# Designing a nanobody against a glutaredoxin domain-containing protein

A glutamine on one helix of the target, a glutaredoxin domain-containing protein, touches all three binding loops (CDRs) of the starting nanobody. Every structure and binding outcome here is predicted by computation, and none is measured.

Target: MKQIDWYYHRNSCNSCTKAQEFLEQNNLTPVETVNCKKEPIDAGELKERLKKVDRVLVTRGKKILELDPKADAEEILSTAIGRSGNLRAPSMRQGSLLLVGYNDEIYTRLQ

Starting nanobody: QVQLQESGGGLVQAGDSLRLSCAASGRTDDIDYMGWFRQAPGKEREFVAASGFKTYYADSVKGRFTISRNNAKNTVYLQMNSLKPEDTAVYYCVAAEHLWRKLLHRRGVYDYWGQGTQVTVSS

Folding the sequences together gives this model.
């Protein structure tokens, strides 16, 4: 499994605990780890980070939305940004693939 | 902005038990990991145990030492049973906001360090 370039997490978060357990079970340690409380990623910052991304997967309950940053920029911002105005945690980027949120199936899409 | 205070060190005989405590104060709601390192005379600091969402131990202490944590009190404990002279060291409480399991043994991943408490085990 390819390395994870960065991982965005929130302390004391059940979904983030599950995401970390998955990564550790697969011997993956992200190159960069970002704490959302210290370095929140708002819509503007997300736009900048999307410049390296050509596929976005966003959880919606048990479902996974597959979005294209070139075609679906507004939908990405509206679905990936939570009620706080910041990127939902957990999130991670593997190469040009961005995953947002956690459910039982989203990490099966990692390469 | 987090302070760590150890207590419970002392002089004991081989085979005895000892319990260390470490209380964290300050901005402790950002601390997901607490644990212990030790430094024997003339040696480098080494990992002993850590408590996060699971507990982790150095091989040299597995089965003899038990780490536990009371999150409501921001306190971590190290129960040390069947002590040996080789366990003689200064024991340091450590804390980190976040870390990865494979890096637990590295001193550099811990944000906060206590002053240390001496444990001496005589034969």
């Amino acid at each position: 499994m390819k390395q994870i370039d960065w991982y965005y997490h929130r302390n004391s978060c059940n979904s983030c605990t599950k995401a970390q357990e998955f990564l550790e079970q697969n011997n993956l340690t992200p190159v960069e780890t970002v704490n959302c409380k210290k370095e929140p990623i708002d819509a503007g910052e997300l736009k900048e980070r999307l410049k390296k991304v050509d596929r976005v997967l966003v959880t919606r309950g048990k479902k996974i939305l597959e979005l294209d940053p070139k075609a679906d920029a507004e939908e990405i911002l509206s679905t990936a940004i939570g009620r706080s105005g910041n990127l939902r945690a957990p999130s991670m980027r593997q190469g040009s693939l961005l995953l947002v949120g956690y459910n039982d199936e989203i990490y099966t899409r990692l390469q | 902005q987090v302070q760590l205070q150890e207590s419970g060190g002392g002089l004991v005989q081989a085979g005895d038990s000892l319990r260390l405590s470490c209380a964290a104060s300050g901005r402790t709601d950002d601390i997901d990991y607490m644990g212990w390192f030790r430094q024997a005379p003339g040696k480098e600091r080494e990992f002993v145990a850590a408590s996060g969402f699971k507990t982790y131990y150095a091989d040299s202490v597995k089965g003899r030492f038990t780490i536990s944590r009371n999150n409501a009190k921001n306190t971590v404990y190290l129960q040390m049973n069947s002590l040996k002279p080789e366990d003689t060291a200064v024991y340091y409480c450590v804390a980190a906001e976040h870390l990865w399991r494979k890096l637990l043994h590295r001193r550099g991943v811990y944000d906060y360090w206590g002053q240390g408490t001496q444990v001496t085990v005589s034969s």

Numbering runs sequentially along each chain and follows no antibody scheme. The glutamine is target Q20, and its helix also carries T17, E21, L23 and E24. Nearby target strands supply Y7, H9, T33 and N35, while loops supply N11, S12, T29, P30, K37 and K38. All substitutions are in the nanobody, and each candidate is made from and compared with the incumbent, the best design so far.

## 1. D32L/Y33K

What does D32L/Y33K do in CDR1?

Prediction: It comes out behind the starting design. Binder D32 originally rests against target N11, and Y33 hydrogen-bonds to target Q20. The candidate has no reliable placement, so neither the new hydrophobic group nor the new positive charge can be singled out.

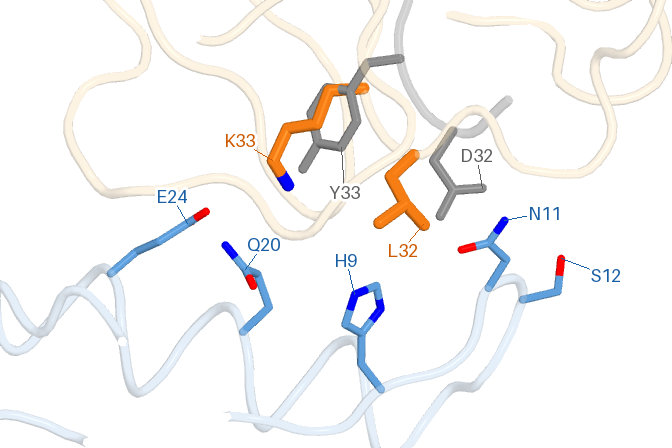
D32L/Y33K near target N11, S12 and Q20, with old side chains gray, new ones orange and target residues blue. Each close-up shows one of several predicted models, with close polar atoms joined by dashes; some don't hold up in repeat predictions, and the text doesn't count them.

## 2. R101I/R107A

How does CDR3 respond when R101I/R107A removes two arginines?

Prediction: Predicted binding is reduced. Binder R101 lies against target E24 and hydrogen-bonds to it through the backbone, whereas R107 has no lasting contact. Losing positive charge beside a glutamate might matter, but the candidate's position is too uncertain to tell.

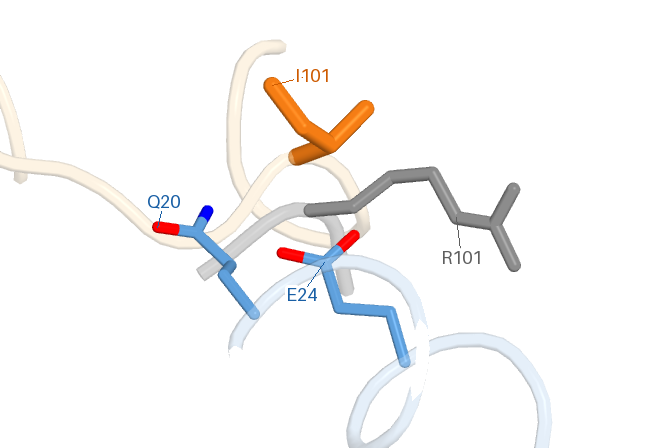
R101I beside target Q20 and E24.

## 3. H98L/W100F/R101P

What follows from making CDR3 less polar with H98L/W100F/R101P?

Prediction: The candidate is less likely to bind, by the model, and the starting design stays. Binder H98 hydrogen-bonds to target Q20, W100 to target T33, and the R101 backbone to target E24. These substitutions remove hydrogen-bonding groups at each position, and no dependable arrangement emerges to show what replaces them.

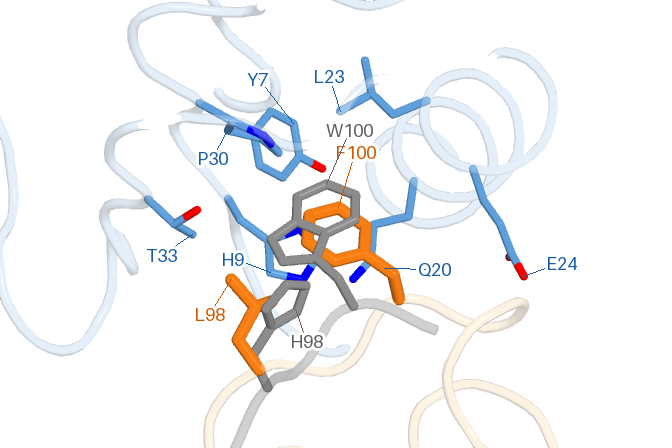
W100F and H98L among target Y7, H9, Q20, L23 and T33.

## 4. D32E/H98L

What happens when D32E/H98L pairs a longer CDR1 acid with a CDR3 leucine?

Prediction: The pair is predicted to improve binding and is carried forward. Binder E32 keeps the contact with target N11 and adds a hydrogen bond to the S12 backbone. Binder L98 gives up histidine's bond to target Q20 and lies against H9 and T33. Elsewhere, binder E97 gains a hydrogen bond to target N35, and binder L103 meets target T29. Longer reach and nonpolar packing against the strands may both contribute.

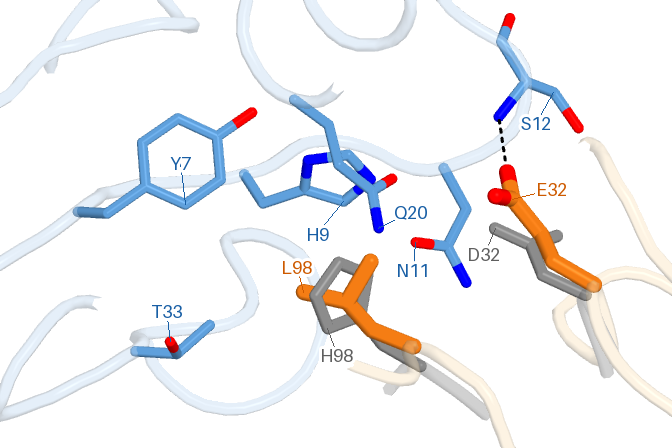
H98L and D32E with target H9, N11, S12, Q20 and T33.

## 5. E32D/L98H/R101E

What if E32D/L98H/R101E restores both earlier residues and puts an acid in CDR3?

Prediction: Predicted affinity is lower. The incumbent's E32 bond to target S12 and L98 packing on target H9 and T33 give way to an unresolved interface. Binder E101 might also repel target E24, though the reversions alone could explain the result.

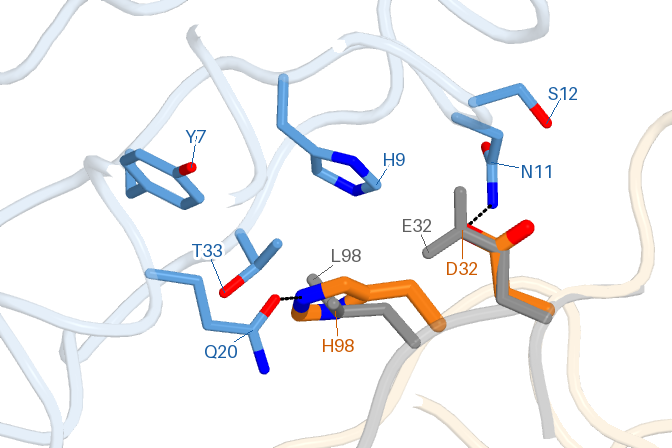
L98H and E32D near target H9, N11, S12 and T33.

## 6. G52R/W100F/R101P

How does G52R/W100F/R101P, spanning CDR2 and CDR3, fare?

Prediction: It comes out far ahead in the prediction and becomes the incumbent. Where glycine has no steady contact, binder R52 hydrogen-bonds to target Q20. Binder F100 loses tryptophan's hydrogen bond to target T33 but packs against it, along with Y7, Q20, L23, E24, T29 and P30. Binder P101 rests on target E24 in place of hydrogen bonding and may stiffen the loop.

Binder E32 shifts from target N11 and S12 to H9, the binder D29 backbone takes up S12, and binder E97 lets go of target N35. This design differs from candidate 3 only by E32 and R52, suggesting that the remodelled CDR3 needs support from one or both.

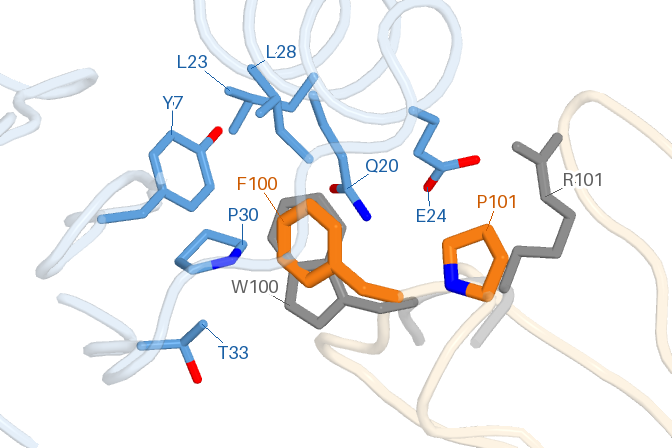
W100F and R101P with target Y7, Q20, L23, E24, P30 and T33.

## 7. L98W/L99F

What comes of turning adjacent CDR3 leucines aromatic with L98W/L99F?

Prediction: Predicted binding is sharply reduced. Binder L98 sits on target H9 and T33, and the binder L99 backbone bonds to target Q20. Larger rings may crowd this stretch, although the model cannot place the candidate with confidence.

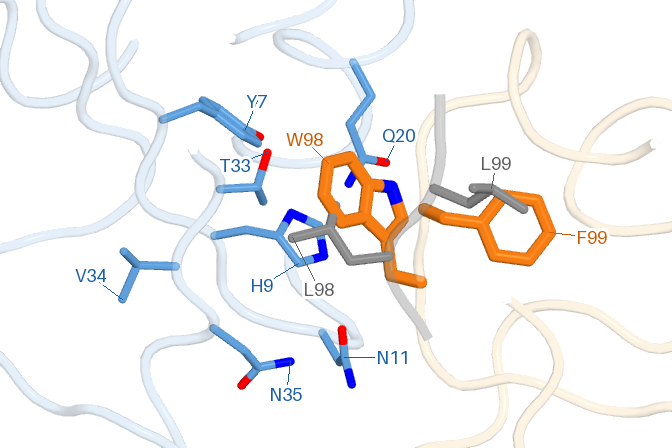
L98W/L99F near target H9, Q20, T33 and N35.

## 8. D29N/F53K/L103H

What is the effect of D29N/F53K/L103H, one substitution in each CDR?

Prediction: The candidate is much less likely to bind, by the model. Binder F53 spreads across target T17, Q20, E21 and E24, while K53 touches only E21, forming a salt bridge. Binder N29 merely grazes target S12, losing the backbone bond, and H103 keeps the contact with target T29. Binder E32 also leaves target H9. Lost coverage of the helix plausibly outweighs the gains, which include a salt bridge from binder R52 to target E24.

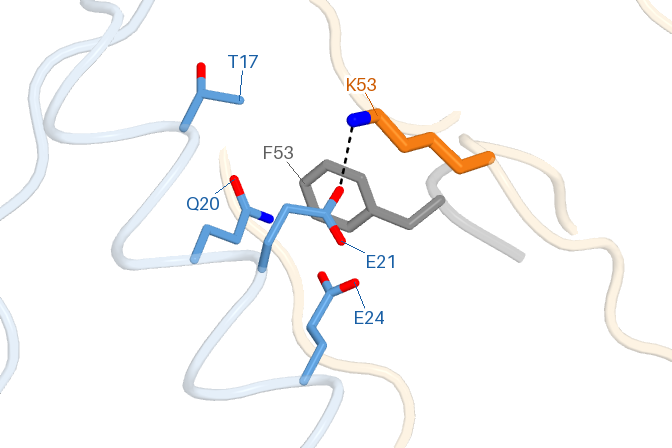
F53K against target T17, Q20, E21 and E24.

## 9. Y33R/L98H

Where does Y33R/L98H, in CDR1 and CDR3, leave the design?

Prediction: It falls far behind in the prediction. In the incumbent, Y33 now hydrogen-bonds to target E24, and L98 covers target H9 and T33. Arginine could in principle pair with that glutamate, but no trustworthy complex emerges. The packing of tyrosine, leucine or both may be hard to replace.

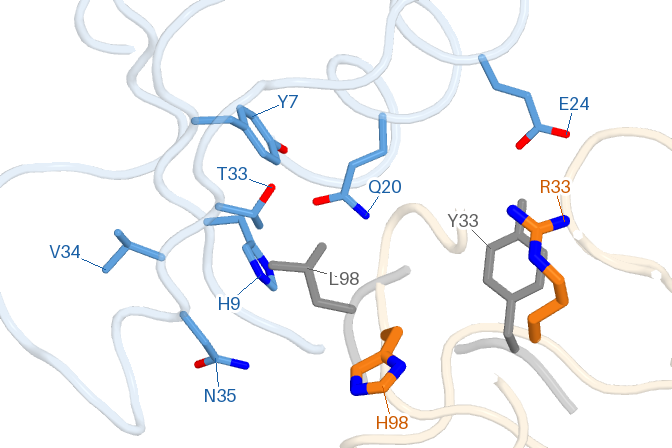
L98H and Y33R with target H9, Q20, E24 and T33.

## 10. F53V/L98Y

What if F53V/L98Y takes a ring out of CDR2 and adds one to CDR3?

Prediction: Predicted affinity is much lower. The new contacts are uncertain, but valine may be too short to cover the target helix as binder F53 does, and tyrosine too bulky for leucine's place on target H9 and T33.

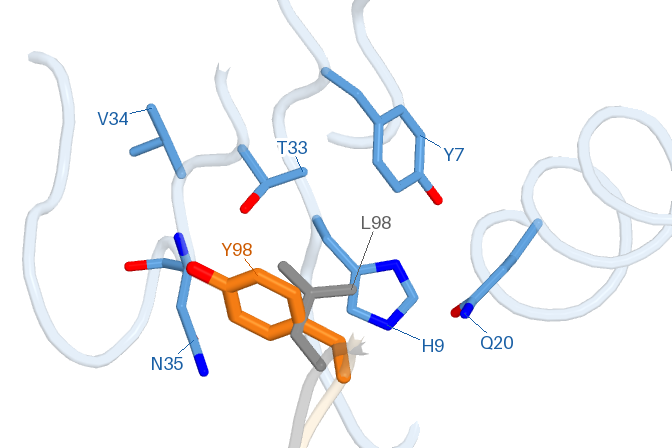
L98Y, overlaid on the earlier design's pose, near target Y7, H9, T33 and N35.

## 11. D29N/T55S

How do the conservative substitutions D29N/T55S, in CDR1 and CDR2, play out?

Prediction: Predicted binding is improved, and both are kept. Binder N29 retains the backbone bond to target S12, and position 55 has no persistent contact before or after. Binder E32 gains a hydrogen bond to target Q20, while binder E97, L99 and F100 lose contacts with target K38, Q20 and E24, respectively. These shifts do not clearly explain the gain.

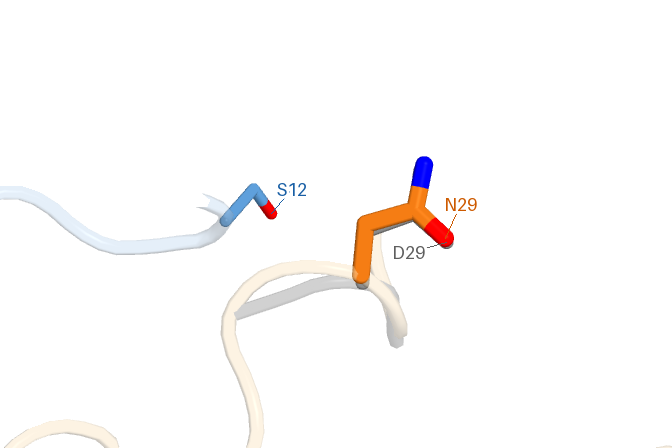
D29N beside target S12.

## 12. Y33K/R52H/D111E

What results from changing a polar contact in every CDR with Y33K/R52H/D111E?

Prediction: The set is predicted to impair binding severely. Binder Y33 and R52 hydrogen-bond to target E24 and Q20, and binder D111 forms a salt bridge with target K38. Histidine may lack arginine's reach, but without a settled pose the three effects cannot be separated.

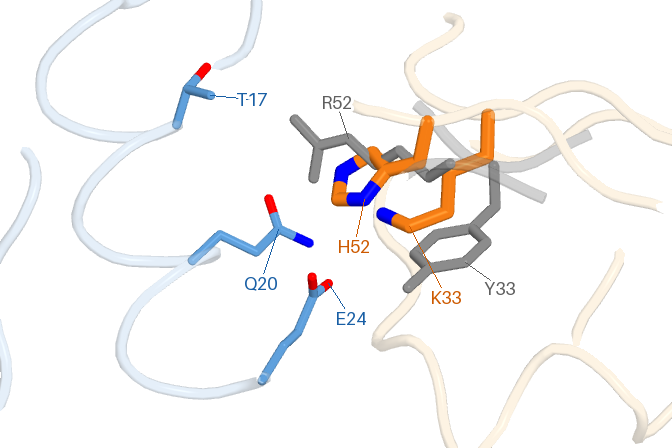
R52H and Y33K near target T17, Q20 and E24.

## 13. Y33R/F53A

What happens when Y33R/F53A replaces the helix-facing aromatics of CDR1 and CDR2?

Prediction: The candidate comes out far behind. It gives up binder Y33, bonded to target E24, and the F53 ring lying across target T17, Q20, E21 and E24. Its own binding geometry is unclear, but alanine's methyl group is unlikely to cover that surface.

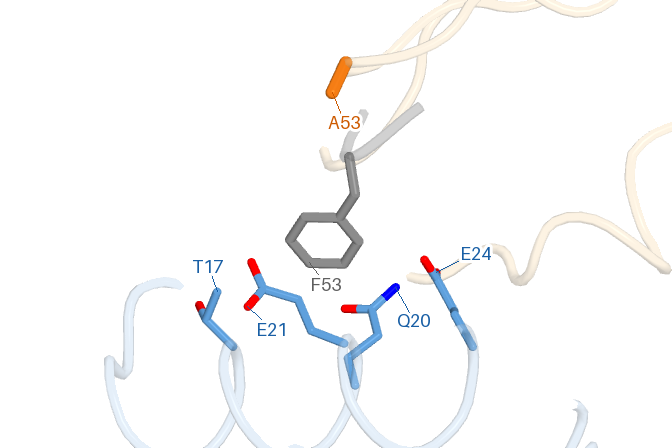
F53A with target T17, Q20, E21 and E24.

## 14. F53K/L98E

How does the interface take the charges introduced by F53K/L98E?

Prediction: By the model, binding becomes far less likely. Binder F53 covers the helix, and L98 now touches target N35 as well as H9 and T33. The candidate finds no convincing fit, perhaps because burying charged groups at these positions means stripping away their water.

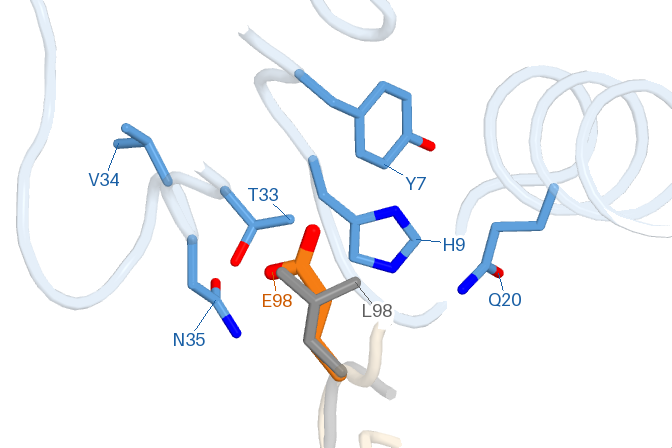
L98E, superimposed on the earlier design's pose, near target H9, T33 and N35.

## 15. L103H/V109A

What does L103H/V109A do further along CDR3?

Prediction: Predicted affinity is higher, making this the incumbent. Binder H103 touches target T29 as leucine does, and position 109 remains without a steady contact. The binder's E97 salt bridge to target K38, L99 backbone bond to Q20 and F100 contact with E24 return, while its E32 bond to Q20 goes. The benefit may be indirect, through loop shape. With D29N and L103H both tolerated, F53K looks the likeliest cause of candidate 8's decline.

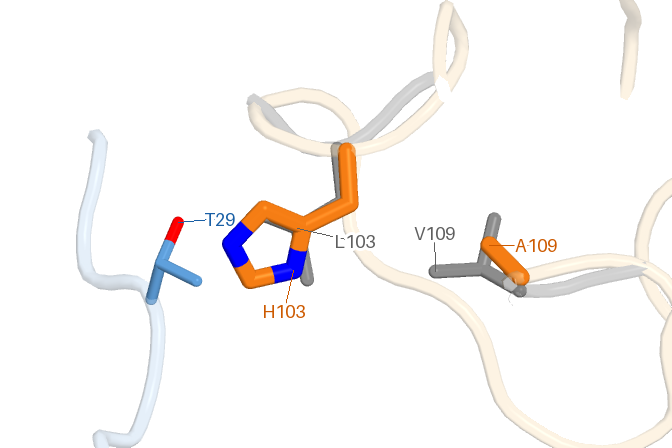
L103H/V109A with target T29.

## 16. L98F/P101K

What follows when L98F/P101K brings a ring and a flexible base into CDR3?

Prediction: Predicted binding is greatly reduced. Binder L98 fits against target H9, T33 and N35, and binder P101 against target E24. The candidate cannot be reliably positioned; extra bulk at 98 or lost rigidity at 101 could be responsible.

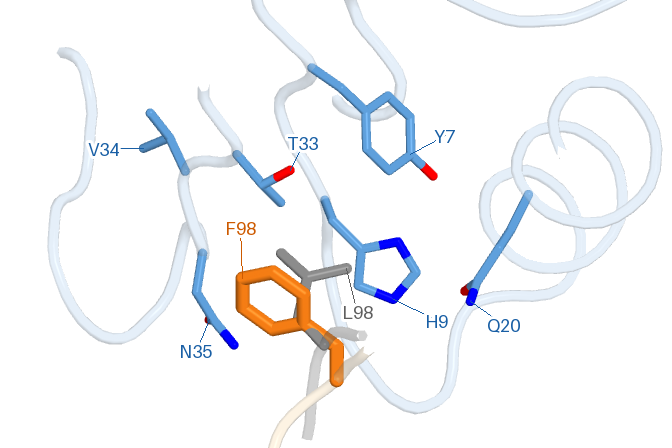
L98F among target Y7, H9, T33 and N35.

## 17. F53R/D111W

How does F53R/D111W, in CDR2 and CDR3, compare?

Prediction: It lands far behind in the prediction, and the incumbent stands. The binder loses both the ring on the target helix and the acid paired with target K38. Either loss could matter, and the replacement contacts remain undetermined.

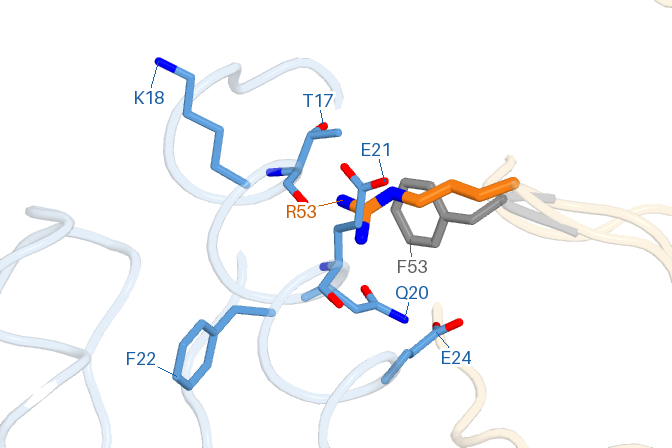
F53R, laid onto the earlier design's pose, beside target T17, Q20, E21 and E24.

## The resulting design

Candidate 15 is the best overall, with a confidently modelled interface and predicted binding far better than the start's. It carries D29N/D32E/G52R/T55S/H98L/W100F/R101P/L103H/V109A.

Final nanobody: QVQLQESGGGLVQAGDSLRLSCAASGRTNDIEYMGWFRQAPGKEREFVAASRFKSYYADSVKGRFTISRNNAKNTVYLQMNSLKPEDTAVYYCVAAELLFPKHLHRRGAYDYWGQGTQVTVSS

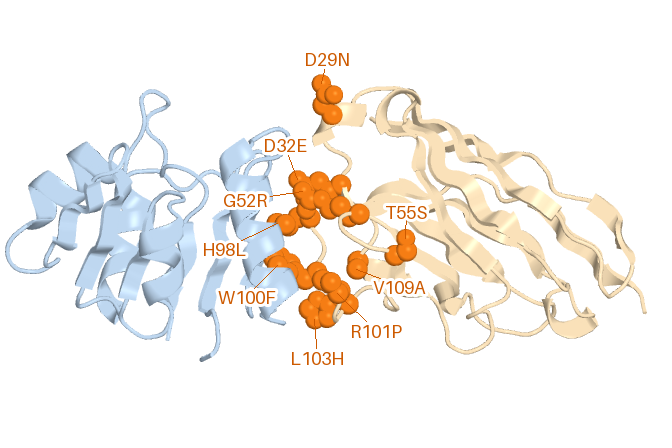
The whole final complex, with the target pale blue, the binder pale orange and side chains that differ from the start as orange spheres.

## What this target wants

The predictions favor nonpolar packing around target Q20, with hydrogen bonds to the glutamine itself from binder R52 and the L99 backbone. On the binder, that means phenylalanine at 53 along the helix, phenylalanine at 100 between helix and strands, and a medium-sized leucine at 98 against target H9, T33 and N35. Binder Y33 and P101 meet target E24.

Around this core, the favored design places acids: binder E32 hydrogen-bonds to target H9 and N11, and binder D30, E97 and D111 pair with the target's K37 and K38 patch.

The predictions disfavor small or positively charged residues at 53, aromatic or acidic residues at 98, and lysine or arginine at 33, even though the facing helix carries glutamates. Because every candidate combines substitutions, these preferences are best read as a set that works together in the model.